The target is an ATPase from a Verrucomicrobiales bacterium.

Target sequence: MKPIVMELELPVPRERVWQAITEPTQMREWYFGEMDDFRAEVGFETCFVVTCEGREFPHVWQVTEVVHEMRLAYGWRYEGFTGDSVVTWDLADAGAGTHLKLTHEILKPFPQDDPVFSHESCAGGWHYLLHESLQRYLAK

Starting nanobody, numbered sequentially along the chain: EVQLVESGGGLVQAGGSLRLFCAASGFSISIYFMAWLRQAPGKRREWVALITPSGSTYYADSVKDRFTISRDNAKNTVSLQMNSLKPEDTAIYFCARLVGERIDLWGQGTQVTVSS

In silico complex, binder last:
């Protein structure tokens, strides 16, 4: 499975980006409004359901790696669906701003007959979240 | 301001054809999944057709082989060709943008009425 990799430069300090991707009050603003709780602690698990037009997508994340303000990784699966993956956030200073790299690696295939789980769908979702939603949020 | 605007709806006789158009503004459709959904009176909204950025298409069983979704990235439009129309196809038809598993942008809809 080919991983999804997205990189972008953000005109805010690394600490600000870290807060946006680890604080649930912020994550609910740009990422998933359905999120309950999140803590950047290895082993922390969170579950939340995205519902769209009668379909439910019960997200289950479990944090696997934390390097404060530099790296966050968590497993990403859906309860009741096949598949397993890891999302990794890497942050580095870029002058006064931040270089962000997002990697989403598929470890076991999600349902292959559903276009929502296709590589193309996932890549499009990340493009929107990073290049539109997160950037708009941080520009406030 | 981002928006989707549908057009091309109207009254058509059973067995006839109609082409719907969806014009996007404020963003480019080129990287997004785009879809048509419909809602008949007293029924839940249902998906009809979906097209990926690469041009792959998916259809509800009820419209398969009768409807064709297409995209024109240069004109920033999505269309739905509807052939062999049945009274059951009567509904408000909505254009939508998908981001992952969600629809995050809807048009206002266009009415299609198929008379027997």
């Amino acid at each position: 499975m080919k991983p999804i990799v997205m990189e972008l430069e953000l005109p805010v300090p690394r600490e600000r980006v870290w807060q946006a991707i680890t604080e649930p009050t912020q994550m609910r603003e740009w990422y998933f409004g359905e999120m309950d709780d999140f803590r950047a602690e290895v082993g922390f698990e969170t579950c939340f359901v995205v519902t769209c037009e009668g379909r439910e997508f019960p997200h289950v994340w479990q944090v696997t790696e934390v390097v404060h303000e530099m790296r966050l990784a968590y497993g990403w699966r859906y309860e009741g669906f096949t598949g397993d993956s890891v999302v990794t956030w890497d942050l580095a200073d870029a002058g006064a701003g931040t270089h962000l790299k997002l990697t989403h690696e598929i470890l076991k295939p999600f349902p292959q007959d559903d276009p929502v789980f296709s590589h193309e769908s996932c890549a499009g979702g990340w493009h929107y979240l990073l290049h539109e939603s997160l950037q708009r949020y941080l520009a406030k | 301001e981002v928006q989707l605007v549908e057009s091309g709806g109207g009254l058509v006789q059973a067995g006839g054809s109609l082409r719907l158009f969806c014009a996007a503004s404020g963003f480019s459709i080129s990287i997004y999944f785009m879809a048509w959904l419909r809602q008949a009176p007293g029924k839940r909204r249902e998906w009809v057709a979906l097209i990926t950025p690469s041009g792959s298409t998916y259809y509800a069983d009820s419209v398969k082989d009768r409807f064709t979704i297409s995209r024109d990235n240069a004109k920033n439009t999505v269309s739905l060709q509807m052939n062999s129309l049945k009274p059951e196809d009567t509904a408000i038809y909505f254009c939508a943008r998908l981001v992952g598993e969600r629809i995050d942008l809807w048009g206002q809809g266009t009415q299609v009425t198929v008379s027997s």

Every structure and outcome here comes from computation, and none was measured at the bench.

## V99A and R102D

The first mutant combined V99A and R102D in the nanobody's CDR3, and computed binding went down sharply. V99 had rested against target G125 and Y128, while R102 had touched target V50 and formed a salt bridge with E34. The mutant could not be placed reliably on the target. An aspartate facing E34 might be repelled, but the alanine could also have contributed. The starting design remained the template, the best design so far and the basis for the next mutant.

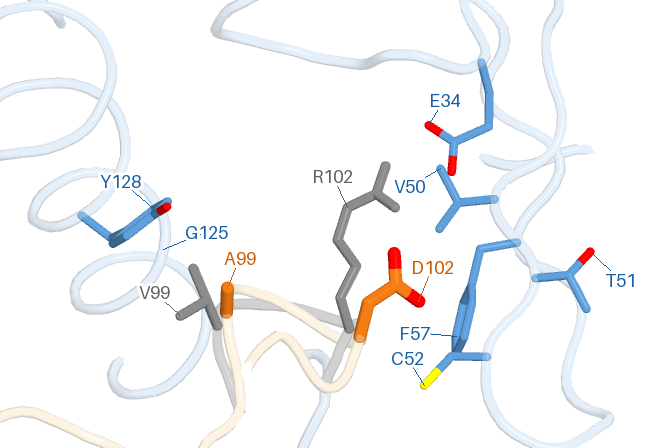
V99A and R102D overlaid on the earlier pose, with old side chains in gray, new ones in orange and target residues, including E34, V50 and Y128, in blue. Here and below, any dashes link polar atoms that lie close in one sampled model; the discussion ignores those that don't recur across predictions.

## T52A and S56R

With T52A and S56R in CDR2, predicted binding improved. T52 had hydrogen-bonded to target E120, which the alanine only grazed, and neither serine nor arginine at position 56 kept a consistent contact. These contacts do not explain the gain. Both substitutions entered the template.

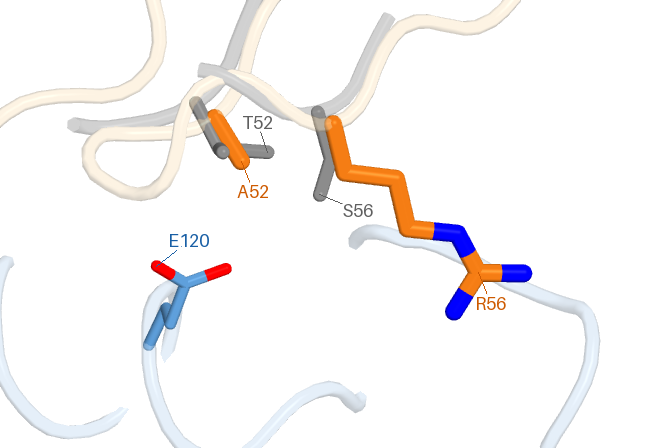
T52A and S56R, shown with target E120.

## D104N

Predicted affinity rose with D104N in CDR3. Both side chains only brushed target Y128, but the nanobody's Y32 now settled against that tyrosine. Asparagine is close to aspartate in shape, so the benefit may have come from removing a negative charge near a rather acidic target surface. N104 was carried forward.

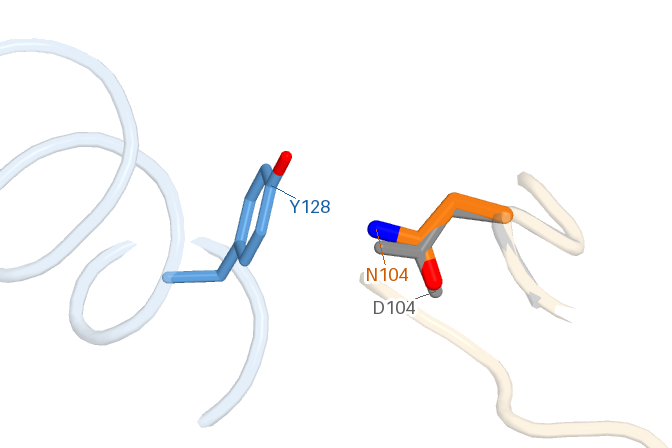
D104N beside target Y128.

## Y58I

Y58I, in CDR2, was expected to make a much weaker binder. Isoleucine still lay against target P115, as tyrosine had. Elsewhere, nanobody W47 picked up target E53 and R55, and nanobody E101 traded packing on target V50 for Y78. Aromatic rings stack well on proline, and a branched side chain may have been a poor replacement. The template kept Y58.

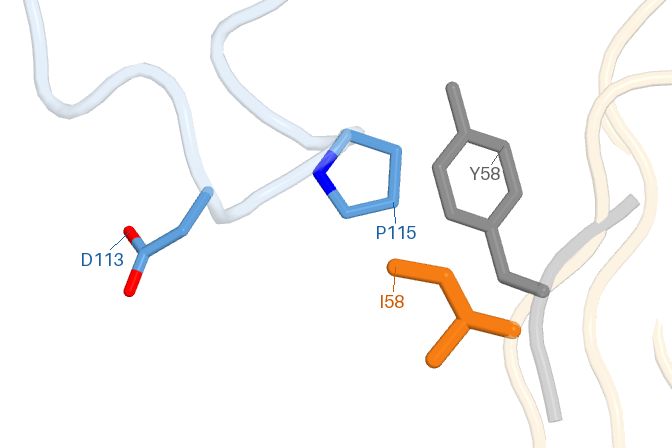
Y58I with target D113 and P115.

## S54G and V99G

S54G in CDR2 came together with V99G in CDR3, and computed binding went up. Position 54 lost its side-chain hydrogen bond to target E120 but kept the backbone one. Where V99 had leaned on target G125 and Y128, glycine only skimmed S121, G124 and G125.

The surroundings changed too. Nanobody Y32 gave up its hydrogen bond to target E132, bonded to H127 and lay against G124, while nanobody R97 formed a salt bridge with E132. Removing the valine may have allowed this arrangement along the target helix, although neither glycine was tested alone. Both joined the template.

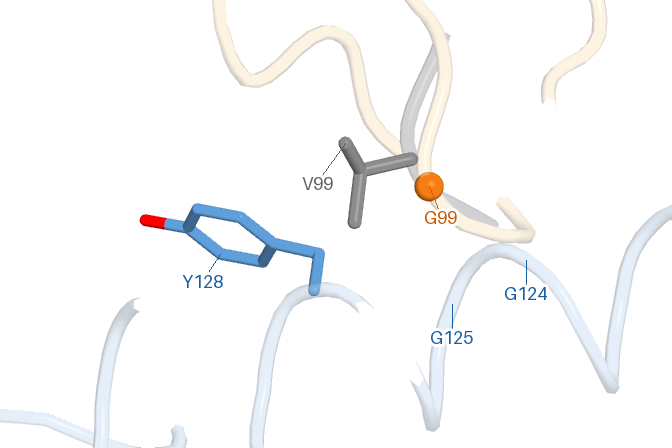
V99G with target G124, G125 and Y128.

## N104D

Restoring the original aspartate with N104D greatly reduced predicted binding. By now N104 sat against target Y128, and D104 did the same, while nanobody Y32 regained its hydrogen bond to target E132. Since the packing survived, charge again looked like the likelier explanation. The template retained asparagine.

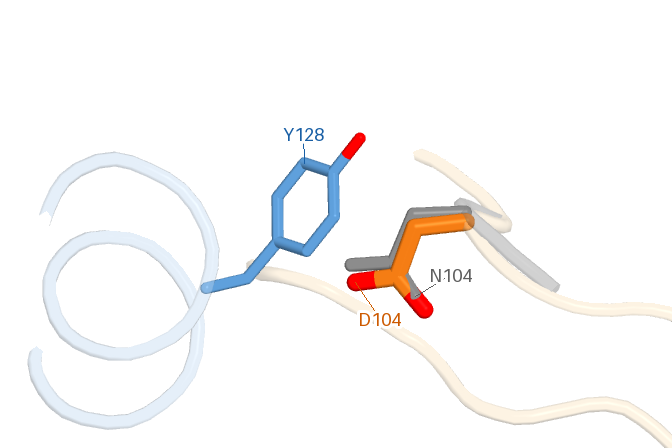
N104D next to target Y128.

## Y58P

Predicted affinity fell steeply with Y58P, and no dependable binding arrangement emerged. Proline removed the ring that had covered target P115, and its constrained backbone may also have distorted this end of CDR2. Like the isoleucine result, this suggested a preference for the aromatic side chain, which stayed in place.

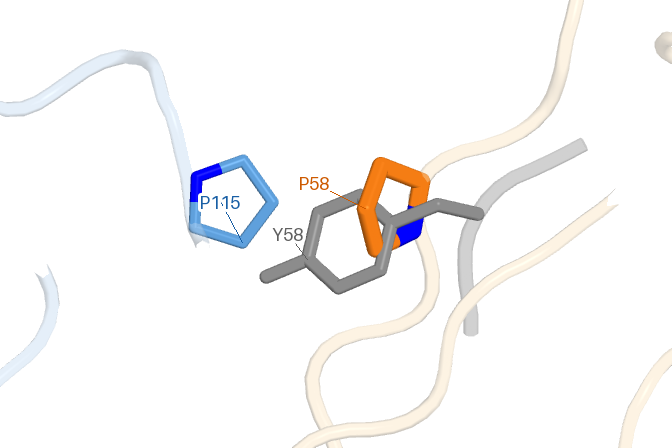
Y58P with target P115.

## I103E

The CDR3 substitution I103E sent computed binding far down. Isoleucine had made a nonpolar contact with target C52, whereas the glutamate mutant's position on the target was uncertain. A charged group would plausibly be costly at this hydrophobic spot, especially beside target E53. The template was left as it was.

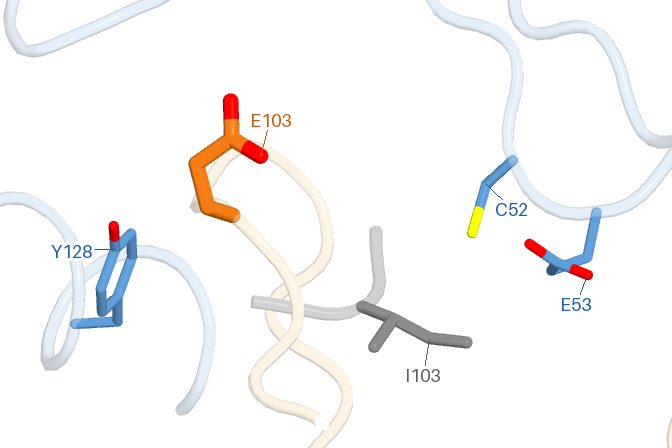
I103E overlaid on the earlier pose, with target C52, E53 and Y128.

## F33M and N104D

Pairing F33M in CDR1 with N104D gave what was expected to be a far weaker binder. F33 had spanned target P115, E120 and S121; methionine exchanged E120 for V116, and position 104 stayed on target Y128. Nanobody L50 left P115, and backbone hydrogen bonds from nanobody G54 to E120 and G100 to S121 disappeared, though W47 gained contacts with target C52 and E53. N104D had already caused a large drop alone, so methionine's share was unclear. Neither was kept.

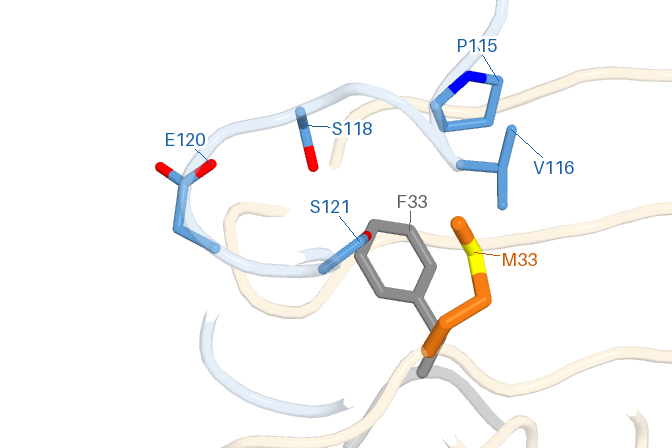
F33M among target P115, V116, E120 and S121.

## E101F and R102H

Predicted binding was much reduced by E101F and R102H in CDR3. E101 had hydrogen-bonded to target H59 and Y78. Phenylalanine touched both and reached V116 and F117, but could not supply those bonds. At position 102, the salt bridge to target E34 became a hydrogen bond, and neighboring I103 shifted from target C52 to E53. The new hydrophobic contacts apparently did not make up for the polar ones lost, though the substitutions' separate effects were unknown. The pair was dropped.

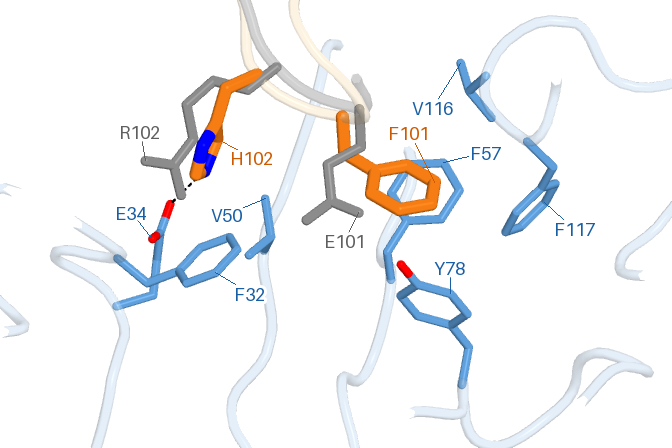
E101F and R102H with target residues including E34, F57, Y78 and F117.

## F33I and N104L

The mutant carrying F33I and N104L showed a large fall in predicted affinity. I33 kept target P115 and S121 but missed E120, and L104 lay on target Y128 as asparagine had. Nanobody G54 lost its backbone bond to E120, and Y32 again bonded to target E132. Either substitution could have been responsible, leaving open whether any neutral residue would serve at position 104. The template did not change.

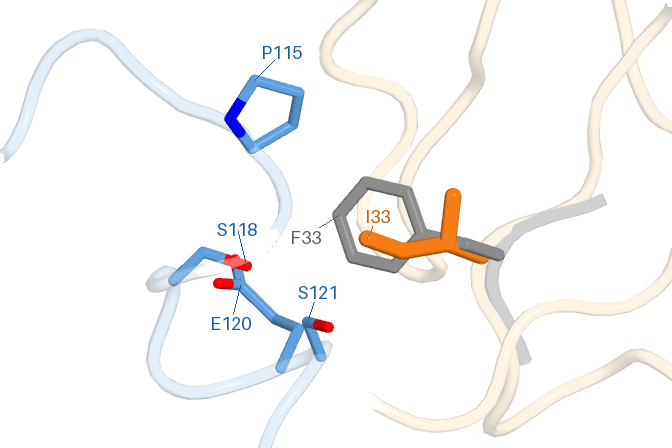
F33I with target P115, S118, E120 and S121.

## G54H

G54H left predicted binding essentially unchanged. Glycine's backbone bond to target E120 gave way to a histidine that hydrogen-bonded to and rested on the same residue, while nanobody Y32 lost its contact with target Y128. This CDR2 position seemed able to engage E120 in more than one way. Glycine stayed in the template.

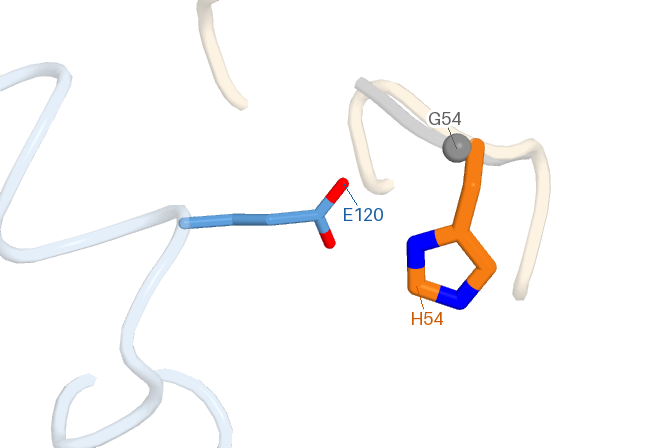
G54H beside target E120.

## I31L

Computed binding held about level with I31L in CDR1. Leucine sat against target H127 just as isoleucine had, suggesting that this contact was insensitive to where the side chain branched. I31 was retained.

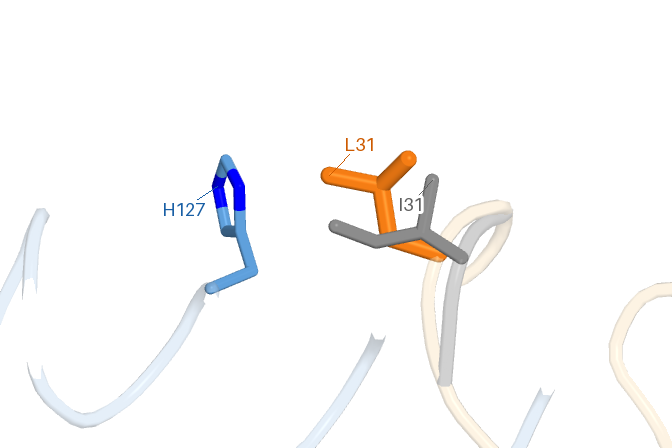
I31L next to target H127.

## F33L and G99W

With F33L and G99W, computed binding went down a long way. L33 touched target P115 and V116 but no longer E120 or S121. Tryptophan reached target F32, Y128 and L129, where glycine had made only glancing contacts around G124. Meanwhile, nanobody Y32 left target G124 and H127 for E132, and G54 lost its bond to E120. The bulky ring may have disturbed the fit along the helix, though losing F33 could have mattered as much. Neither substitution was adopted.

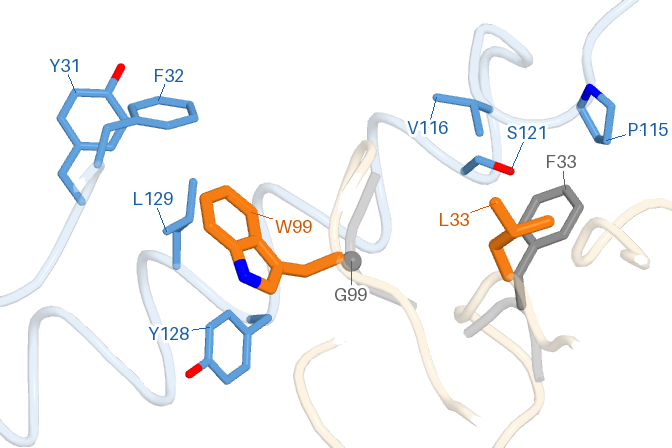
F33L and G99W with target residues including F32, P115, V116, Y128 and L129.

## Y32N

Predicted affinity fell sharply with Y32N in CDR1. Tyrosine had lain against target G124 and Y128 and hydrogen-bonded to H127. Asparagine scarcely reached G124, and nanobody G54 also lost its backbone bond to target E120. The shorter side chain probably could not span this stretch of helix, and the template kept Y32.

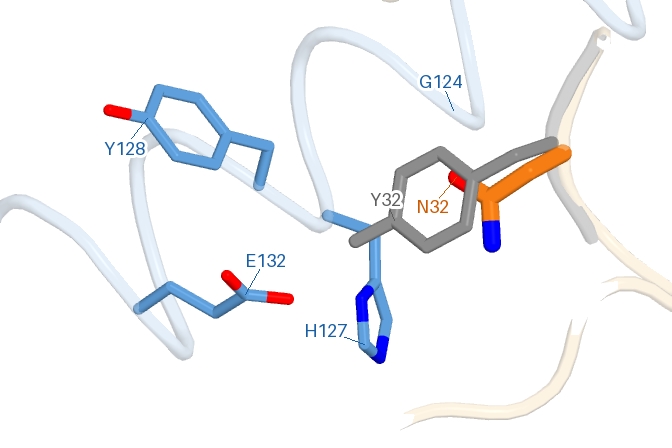
Y32N with target G124, H127, Y128 and E132.

## What this target wants from a binder

The best design carried T52A, S54G, S56R, V99G and D104N, and was expected to be a much stronger binder than the starting nanobody.

Final sequence: EVQLVESGGGLVQAGGSLRLFCAASGFSISIYFMAWLRQAPGKRREWVALIAPGGRTYYADSVKDRFTISRDNAKNTVSLQMNSLKPEDTAIYFCARLGGERINLWGQGTQVTVSS

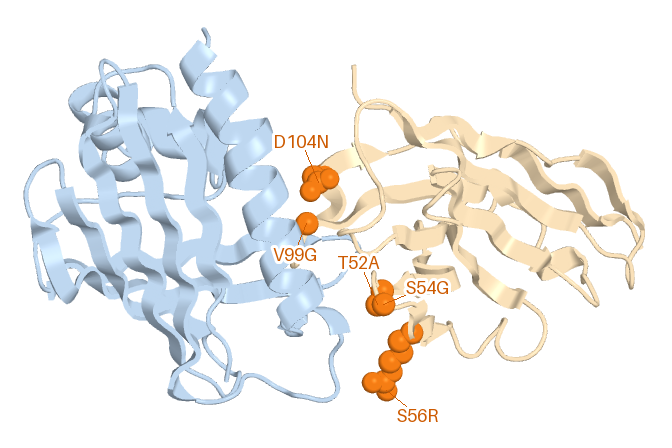
The whole final complex, with the target in pale blue, the nanobody in pale orange and side chains that differ from the start as orange spheres.

The predictions favored aromatic residues at nanobody positions 32 and 58, with Y32 lying along target G124, H127 and Y128, and Y58 on target P115. They also favored hydrophobic I103 against target C52, and neutral N104 over aspartate beside target Y128. Single substitutions supported each of these preferences.

Paired substitutions gave less direct support for F33 across target P115, E120 and S121, for glycine at position 99, and for polar partners in CDR3: E101 for target H59 and Y78, and R102 for target E34. The modelled interface also held salt bridges from nanobody R97 to target E132 and from framework R45 to target E53, though neither arginine was varied. Positions 31 and 54 tolerated the alternatives tried.

The changes to avoid, by these predictions, were acidic residues at positions 103 and 104, and possibly 102, loss of the interface's aromatic rings, and perhaps bulk at position 99. Larger hydrophobic side chains reached new parts of the target, but the mutants carrying them at positions 99 and 101 lost existing hydrogen bonds and were expected to bind far more weakly.